The target is a glyoxalase/fosfomycin resistance/dioxygenase domain-containing protein from Actinomycetes.

Target sequence: MSLRFLPYISFPGNAAEAMSHYHEIFGGDLQVLKYADTDTTGFPFTPSPEAVAHAQLEADGLLLSGGDAVGEDNPPLSSDVYSFLLSFDTTAEAEEMIGKFTSRGGEVTMPFEPAPWGDHYGQLTDRFGVVWAFDVPGGAG

Starting binder: SERERKREILKEAAKIAAEIAIAFVKQKNEEEGIEEPNEEDKKEDARVFQRVFQQAIQIAFHQLQ

Structure prediction before any mutation:
Amino acid sequence: MSLRFLPYISFPGNAAEAMSHYHEIFGGDLQVLKYADTDTTGFPFTPSPEAVAHAQLEADGLLLSGGDAVGEDNPPLSSDVYSFLLSFDTTAEAEEMIGKFTSRGGEVTMPFEPAPWGDHYGQLTDRFGVVWAFDVPGGAG
Amino acid sequence: SERERKREILKEAAKIAAEIAIAFVKQKNEEEGIEEPNEEDKKEDARVFQRVFQQAIQIAFHQLQ
């Protein structure tokens, strides 16, 4: 299969902070390109030099990109219409990742515990408003 | 280093993406007959630019690797 899925988040001005936060949680390689590092000749707007033109995080099992939305009244990162699922082989791995989120301002919205379909399942909202779900398939350690 | 190589590729991808997004906005305005953009036209130009730019960087980055 030659399909690739490349998710992108348009942040309301805090992409550098948010992507650094995800880098602390997920590890991997973070690249951040600010408009100060680019040639903006001919752009139909004047970007803040500190605004993120593009950031990408490459971690084991995860690709995430983003940048700062243009304009003044950008919407917050509400997860009313989307969320992300992290699947782990073991409950210990999932609990460790949940701890990284909650120690950094994440709020548990559904405790990570056995679910009716046999998995361990939980949810949290991170400090930027993004919803993350956590699953460990039934029978896993 | 590999990180340094990827950063240089990303900078080149951004240059390509900017050229593509600029051209796209110019073409859209020509097709719509916009010669003297008002404030709402400028906001729309910025939104269109960003939509193209954010995807074009990803495309160019993968092509340059």
């Amino acid at each position: 299969m030659s399909l690739r899925f490349l998710p992108y988040i348009s942040f309301p001005g805090n992409a550098a902070e948010a992507m650094s936060h995800y880098h602390e949680i997920f590890g991997g390689d973070l690249q951040v390109l600010k408009y100060a590092d680019t040639d903006t000749t001919g752009f139909p707007f004047t970007p803040s030099p500190e605004a993120v033109a593009h950031a990408q995080l490459e971690a084991d099992g995860l690709l995430l990109s983003g940048g700062d939305a243009v304009g003044e009244d950008n919407p917050p990162l509400s997860s009313d219409v989307y969320s992300f699922l992290l699947s782990f082989d073991t409950t210990a791995e999932a609990e460790e990742m949940i701890g990284k989120f909650t120690s950094r301002g994440g709020e548990v919205t559904m405790p990570f515990e056995p679910a009716p379909w046999g998995d361990h399942y939980g949810q949290l909202t991170d400090r930027f408003g993004v919803v993350w779900a956590f699953d460990v398939p039934g029978g896993a350690g | 280093s590999e990180r340094e190589r990827k950063r240089e590729i990303l900078k080149e991808a951004a240059k390509i993406a900017a050229e593509i997004a600029i051209a796209f906005v110019k073409q859209k305005n020509e097709e719509e007959g916009i010669e003297e953009p008002n404030e709402e036209d400028k906001k729309e130009d910025a939104r269109v630019f960003q939509r193209v730019f954010q995807q074009a960087i990803q495309i160019a980055f993968h092509q340059l690797q």

All structures and outcomes here are computed predictions, untested by experiment.

## Mutant 1

What do R3A and D45E do? In binder helix 1, R3 forms a salt bridge with target D29 and hydrogen bonds with L30 and Q31. In helix 2, D45 rests against target P44.

Result: Predicted binding is weaker, so the starting design remains the running best. E45 still meets target P44, but A3 only grazes Q31. Losing the polar contacts at position 3 may be the cost.

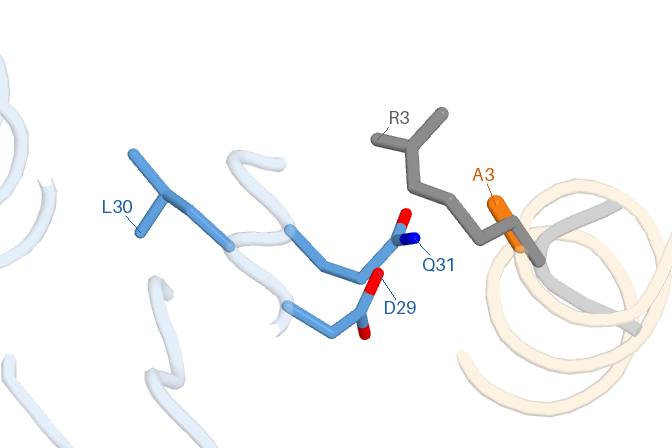
R3A beside target D29, L30 and Q31, with the old side chain gray, the new one orange and the target blue. Throughout, dashed lines are the polar contacts of just the one model drawn; some don't hold up in repeat predictions, and the text doesn't count them.

## Mutant 2

How do I22M and F61Y fare? Binder I22 lies against target loop residue G42, and F61 against target Q56.

Result: The pair is predicted to be neutral and is not kept. Both contacts persist, and Y61 adds a hydrogen bond to target Q56 without evident gain.

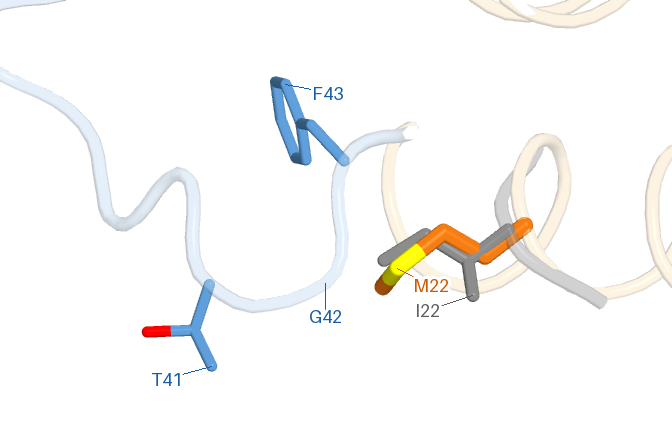
I22M near target T41, G42 and F43.

## Mutant 3

What follows from R7S and Q54Y? Binder R7 pairs with target D37 and hydrogen-bonds to the V32 backbone, while binder Q54 leans on target Y8.

Result: This mutant is a poorer predicted binder and is dropped. Y54 contacts target Y8, G67 and the D68 backbone, but the short S7 loses arginine's partners. Either edit could be responsible.

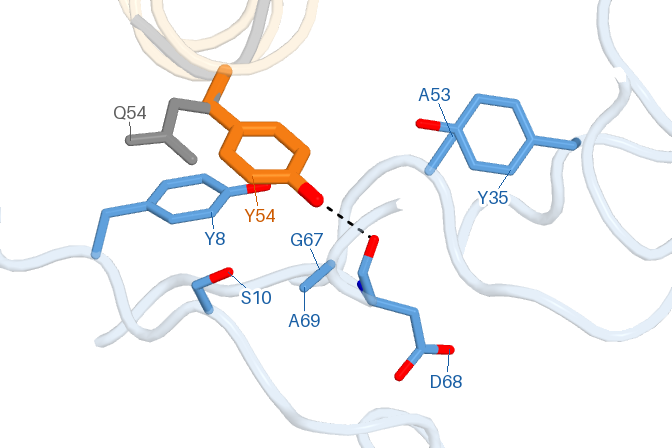
Q54Y among target Y8, A53, G67 and D68.

## Mutant 4

What about K11I with Q50N? Binder K11 skims target L33. Q50 lies against target A69 and V70, hydrogen-bonding to the D68 and V70 backbone.

Result: Predicted binding is essentially unchanged, and the running best stands. I11 stays peripheral and N50 only rests on target V70, suggesting that glutamine's hydrogen bonds are dispensable.

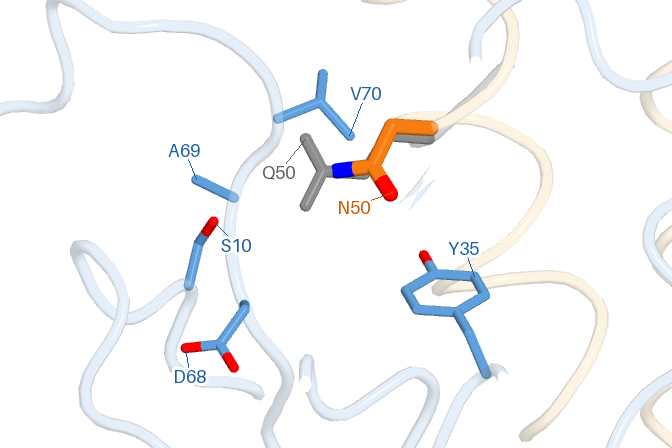
Q50N beside target D68, A69 and V70.

## Mutant 5

How do K42F, F49L and Q58L combine? Binder K42 brushes target P44, F49 covers target F43, P44 and F45, and Q58 meets target L6.

Result: The combination is computed to be unfavorable and is discarded. F42 finds no lasting partner, while L58 contacts target L6 and H54. L49 keeps the same neighbors but may cover that aromatic loop less well than a ring.

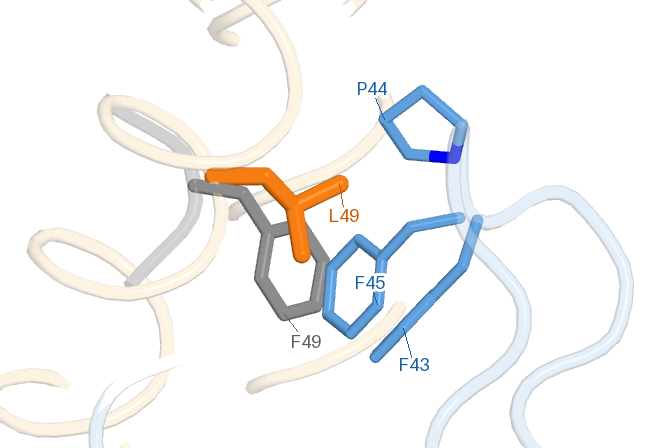
F49L against target F43, P44 and F45.

## Mutant 6

What happens with K6V and F61Y? Binder K6 forms a salt bridge with target E58, and F61 touches target Q56.

Result: Predicted binding holds level, so neither edit is retained. V6 settles against target Q31, Y61 hydrogen-bonds to Q56, and binder L10 shifts toward those same residues. The salt bridge appears replaceable here.

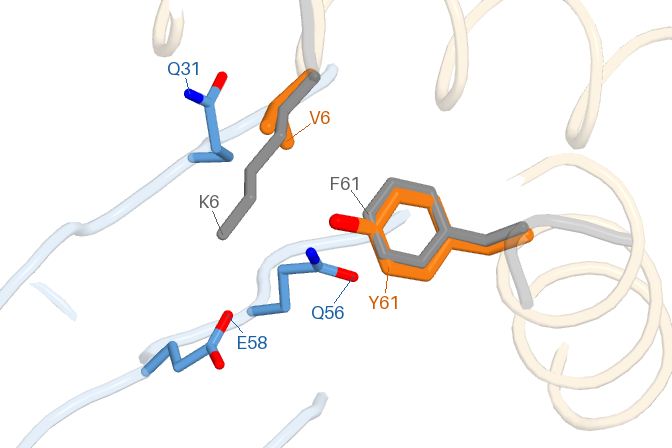
K6V and F61Y with target Q31, Q56 and E58.

## Mutant 7

What do R3H and Q55R bring? Binder R3 engages target strand residues D29, L30 and Q31, whereas Q55 has no consistent partner.

Result: Predicted binding is stronger, making this the running best. H3 hydrogen-bonds to target D29 and Q31, and R55 just reaches target Y8. Binder Q54 and Q58 gain hydrogen bonds to target Y8 and the L6 backbone, respectively, so helix 2 may sit more snugly.

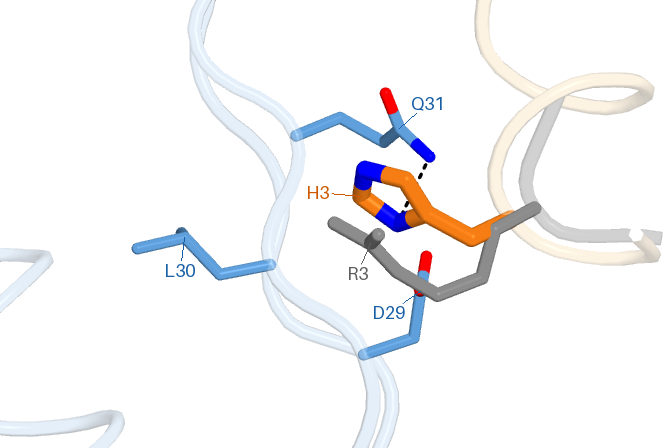
R3H beside target D29, L30 and Q31.

## Mutant 8

How does the binder respond to Q50A, Q58L and H62L? Its Q50 hydrogen-bonds to the target backbone at D68 and V70, Q58 to the backbone at L6, and H62 to R4.

Result: The edits are predicted to strengthen binding, and all enter the running best. A50 keeps target V70, L58 nestles against L6, Y8 and H54, and L62 makes only light contact. Binder Q54 now bonds to the target A53 and D68 backbone. Leucine plausibly suits the largely nonpolar patch at 58, though it also appeared in mutant 5 and is never tested alone.

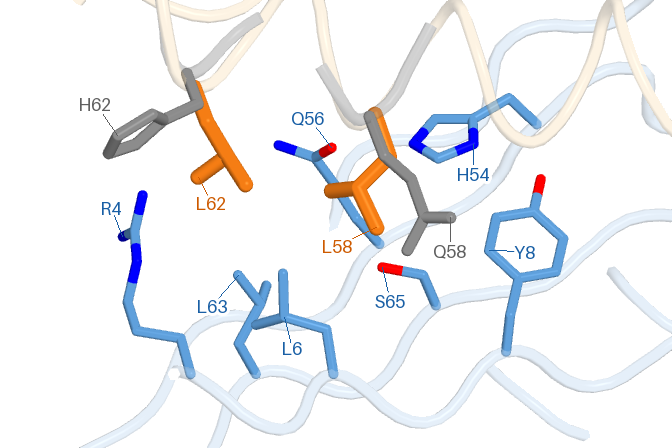
Q58L and H62L near target R4, L6, Y8 and H54.

## Mutant 9

What comes of L10Y, A50G and R55S? Binder L10 sits on target Q31, L33 and H54, A50 on V70, and R55 now on Y8.

Result: Predicted binding is much weaker, and the edits are dropped. Y10 trades target L33 for Q56, G50 scarcely reaches V70, and S55 leaves Y8. Lost packing may contribute, as may glycine's tendency to loosen helices.

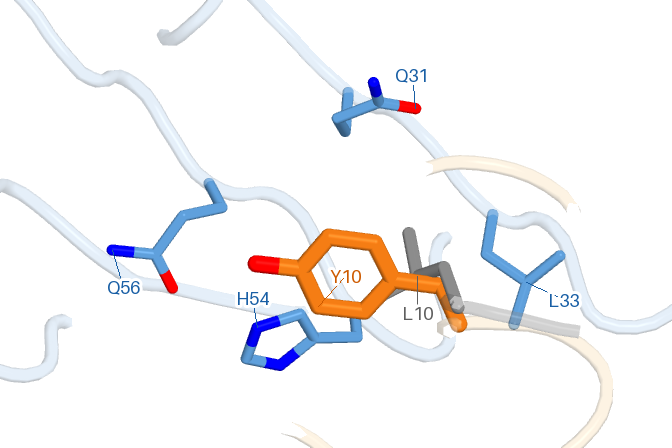
L10Y among target Q31, L33, H54 and Q56.

## Mutant 10

What does R55N do alone? Binder R55 lies against the ring of target Y8.

Result: The edit is predicted to be strongly deleterious, so arginine stays. N55 hardly reaches target Y8, and binder Q54 stops packing against target A53. Arginine's length and flat, charged tip probably suit the ring, and losing them could explain much of mutant 9.

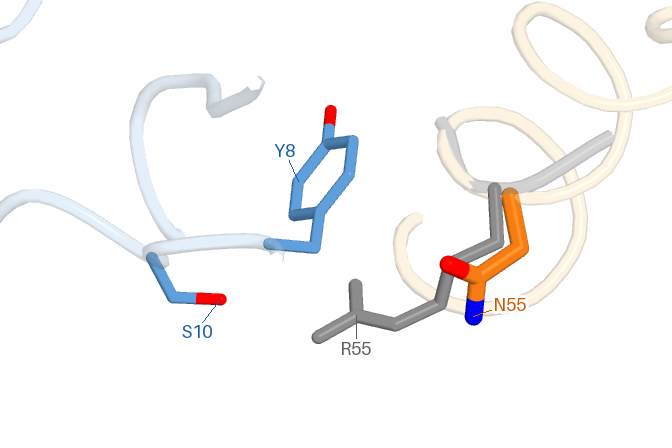
R55N near target Y8 and S10.

## Mutant 11

What is the effect of K6L, R7W and A14I? Binder K6 and R7 form salt bridges with target E58 and D37, respectively, and A14 grazes target L33 and T38.

Result: This is a far poorer predicted binder and is set aside. Both salt bridges vanish. W7 meets target L33, and I14 meets L33 and T38, while binder L58 loses target H54. The added bulk may disturb how the helices sit.

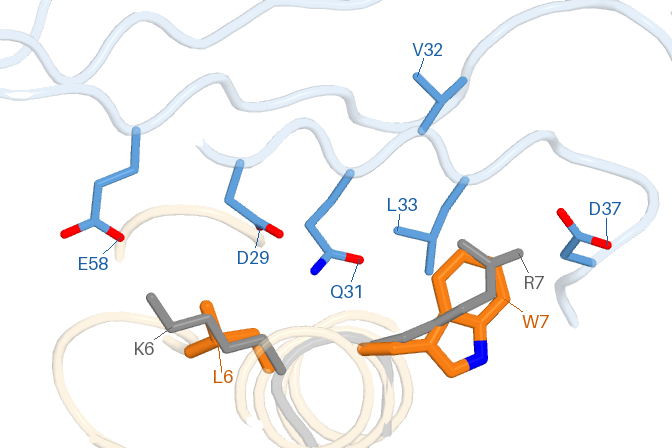
R7W and K6L near target L33, D37 and E58.

## Mutant 12

What does E19P do? Binder E19, in helix 1, has no steady contact with the target.

Result: The edit is predicted to be beneficial and joins the running best. P19 makes no lasting contact either, so contacts do not explain the gain. Proline usually disrupts helices and might reshape this one.

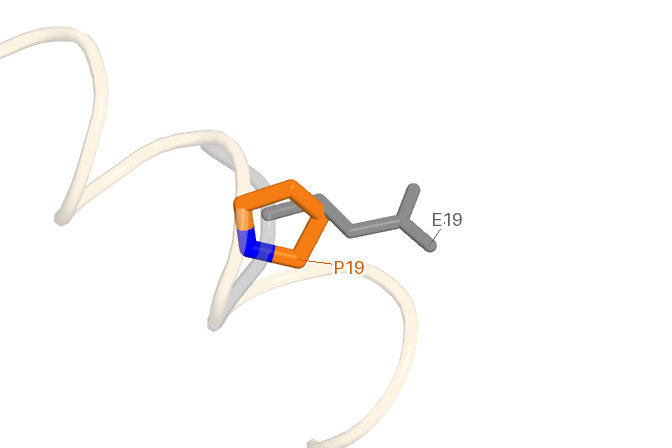
E19P, with no target residue close enough to draw.

## Mutant 13

How do I22M and F53Y fare together? Binder I22 touches target G42, and F53 lies against target Y35 and F43.

Result: They are computed to be neutral and are not adopted. M22 additionally reaches target F43, while Y53 keeps both aromatic partners, probably preserving a similar fit.

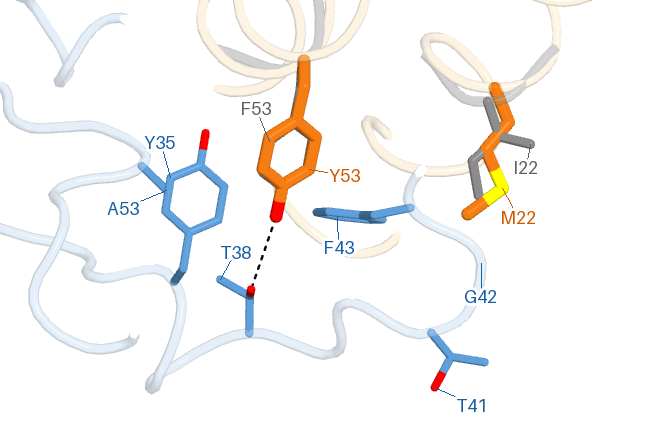
F53Y and I22M near target Y35, G42 and F43.

## Mutant 14

What if R7F accompanies I22M? Binder R7 bonds to target D37 and the V32 backbone, and I22 rests on target G42.

Result: Predicted binding stays about the same, as does the running best. F7 lies against target L33 and D37, and M22 again reaches F43. New packing may offset the lost salt bridge, so charge at position 7 seems optional.

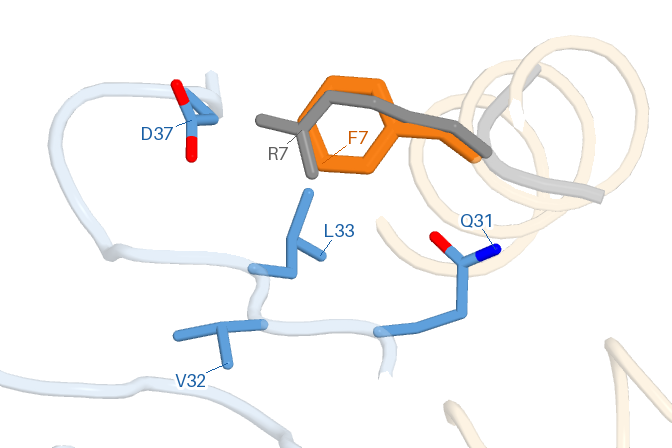
R7F beside target V32, L33 and D37.

## Mutant 15

What do A46W, R55Y and F61S change? Binder A46 touches target F45, R55 touches Y8, and F61 touches Q56.

Result: The set is predicted to weaken binding sharply and is left behind. W46 adds contact with target P44 and Y55 still meets Y8, but S61 nearly loses Q56, and binder Q54 loses contacts with target Y8 and A53. Removing arginine is a suspect, though the edits cannot be separated.

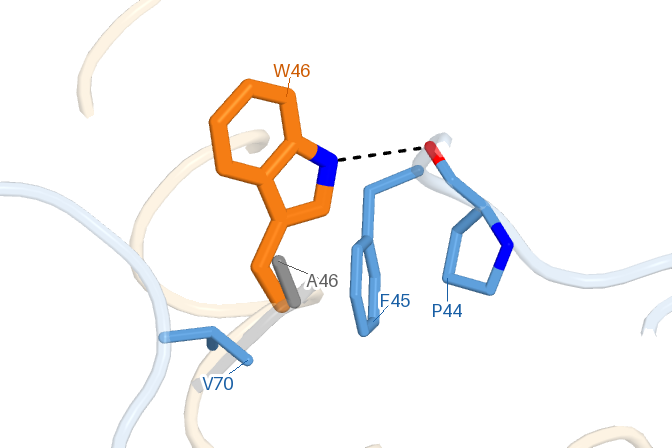
A46W near target P44, F45 and V70.

## Mutant 16

What does F53Y do by itself? Binder F53 contacts the rings of target Y35 and F43.

Result: The edit is predicted to be neutral and is not kept. Y53 retains both partners, suggesting that the hydroxyl adds little.

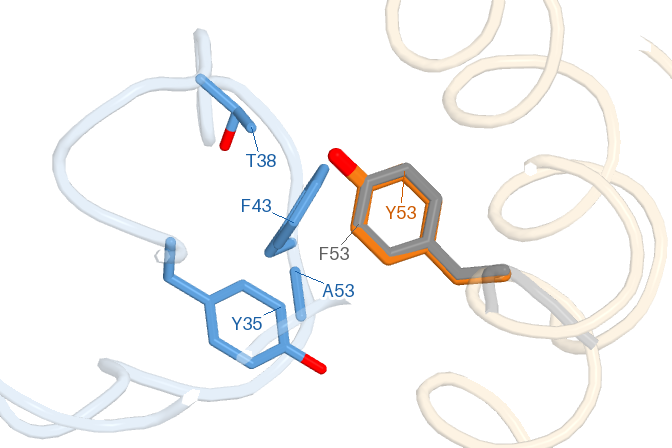
F53Y beside target Y35 and F43.

## What the predictions favor

The overall best is mutant 12, a far better predicted binder than the start. It carries R3H, E19P, Q50A, Q55R, Q58L and H62L.

Final binder: SEHERKREILKEAAKIAAPIAIAFVKQKNEEEGIEEPNEEDKKEDARVFARVFQRAILIAFLQLQ

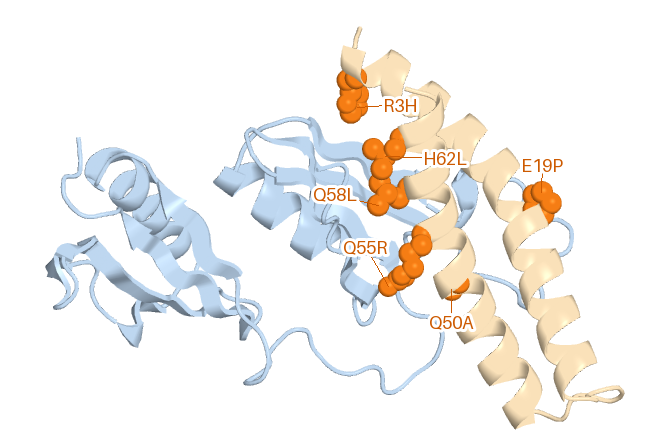
The final complex, with the target pale blue, the binder pale orange and changed side chains as orange spheres.

Along binder helix 2, the predictions most clearly favor arginine at 55 against target Y8. The favored design places glutamine at 54 against the target A53 and D68 backbone, and leucine at 58 on target L6, Y8 and H54. Binder F49 and F53 cover the target's Y35 and F43 to F45 patch, and F61 meets target Q56. Tyrosine is tolerated at 53 and 61, and alanine suffices at 50.

Along helix 1, the predictions favor a hydrogen-bonding residue at 3 for target D29 and Q31, and proline at 19 for unclear reasons. The salt bridges from binder K6 and R7 each appear replaceable when nonpolar contacts take over.

The clearest thing to avoid is a short side chain at binder position 55. Trimming positions 3, 49 or 61, placing glycine at 50, or adding bulk at 6, 7 and 14 together also accompanies weaker predicted binding, though only in combined edits.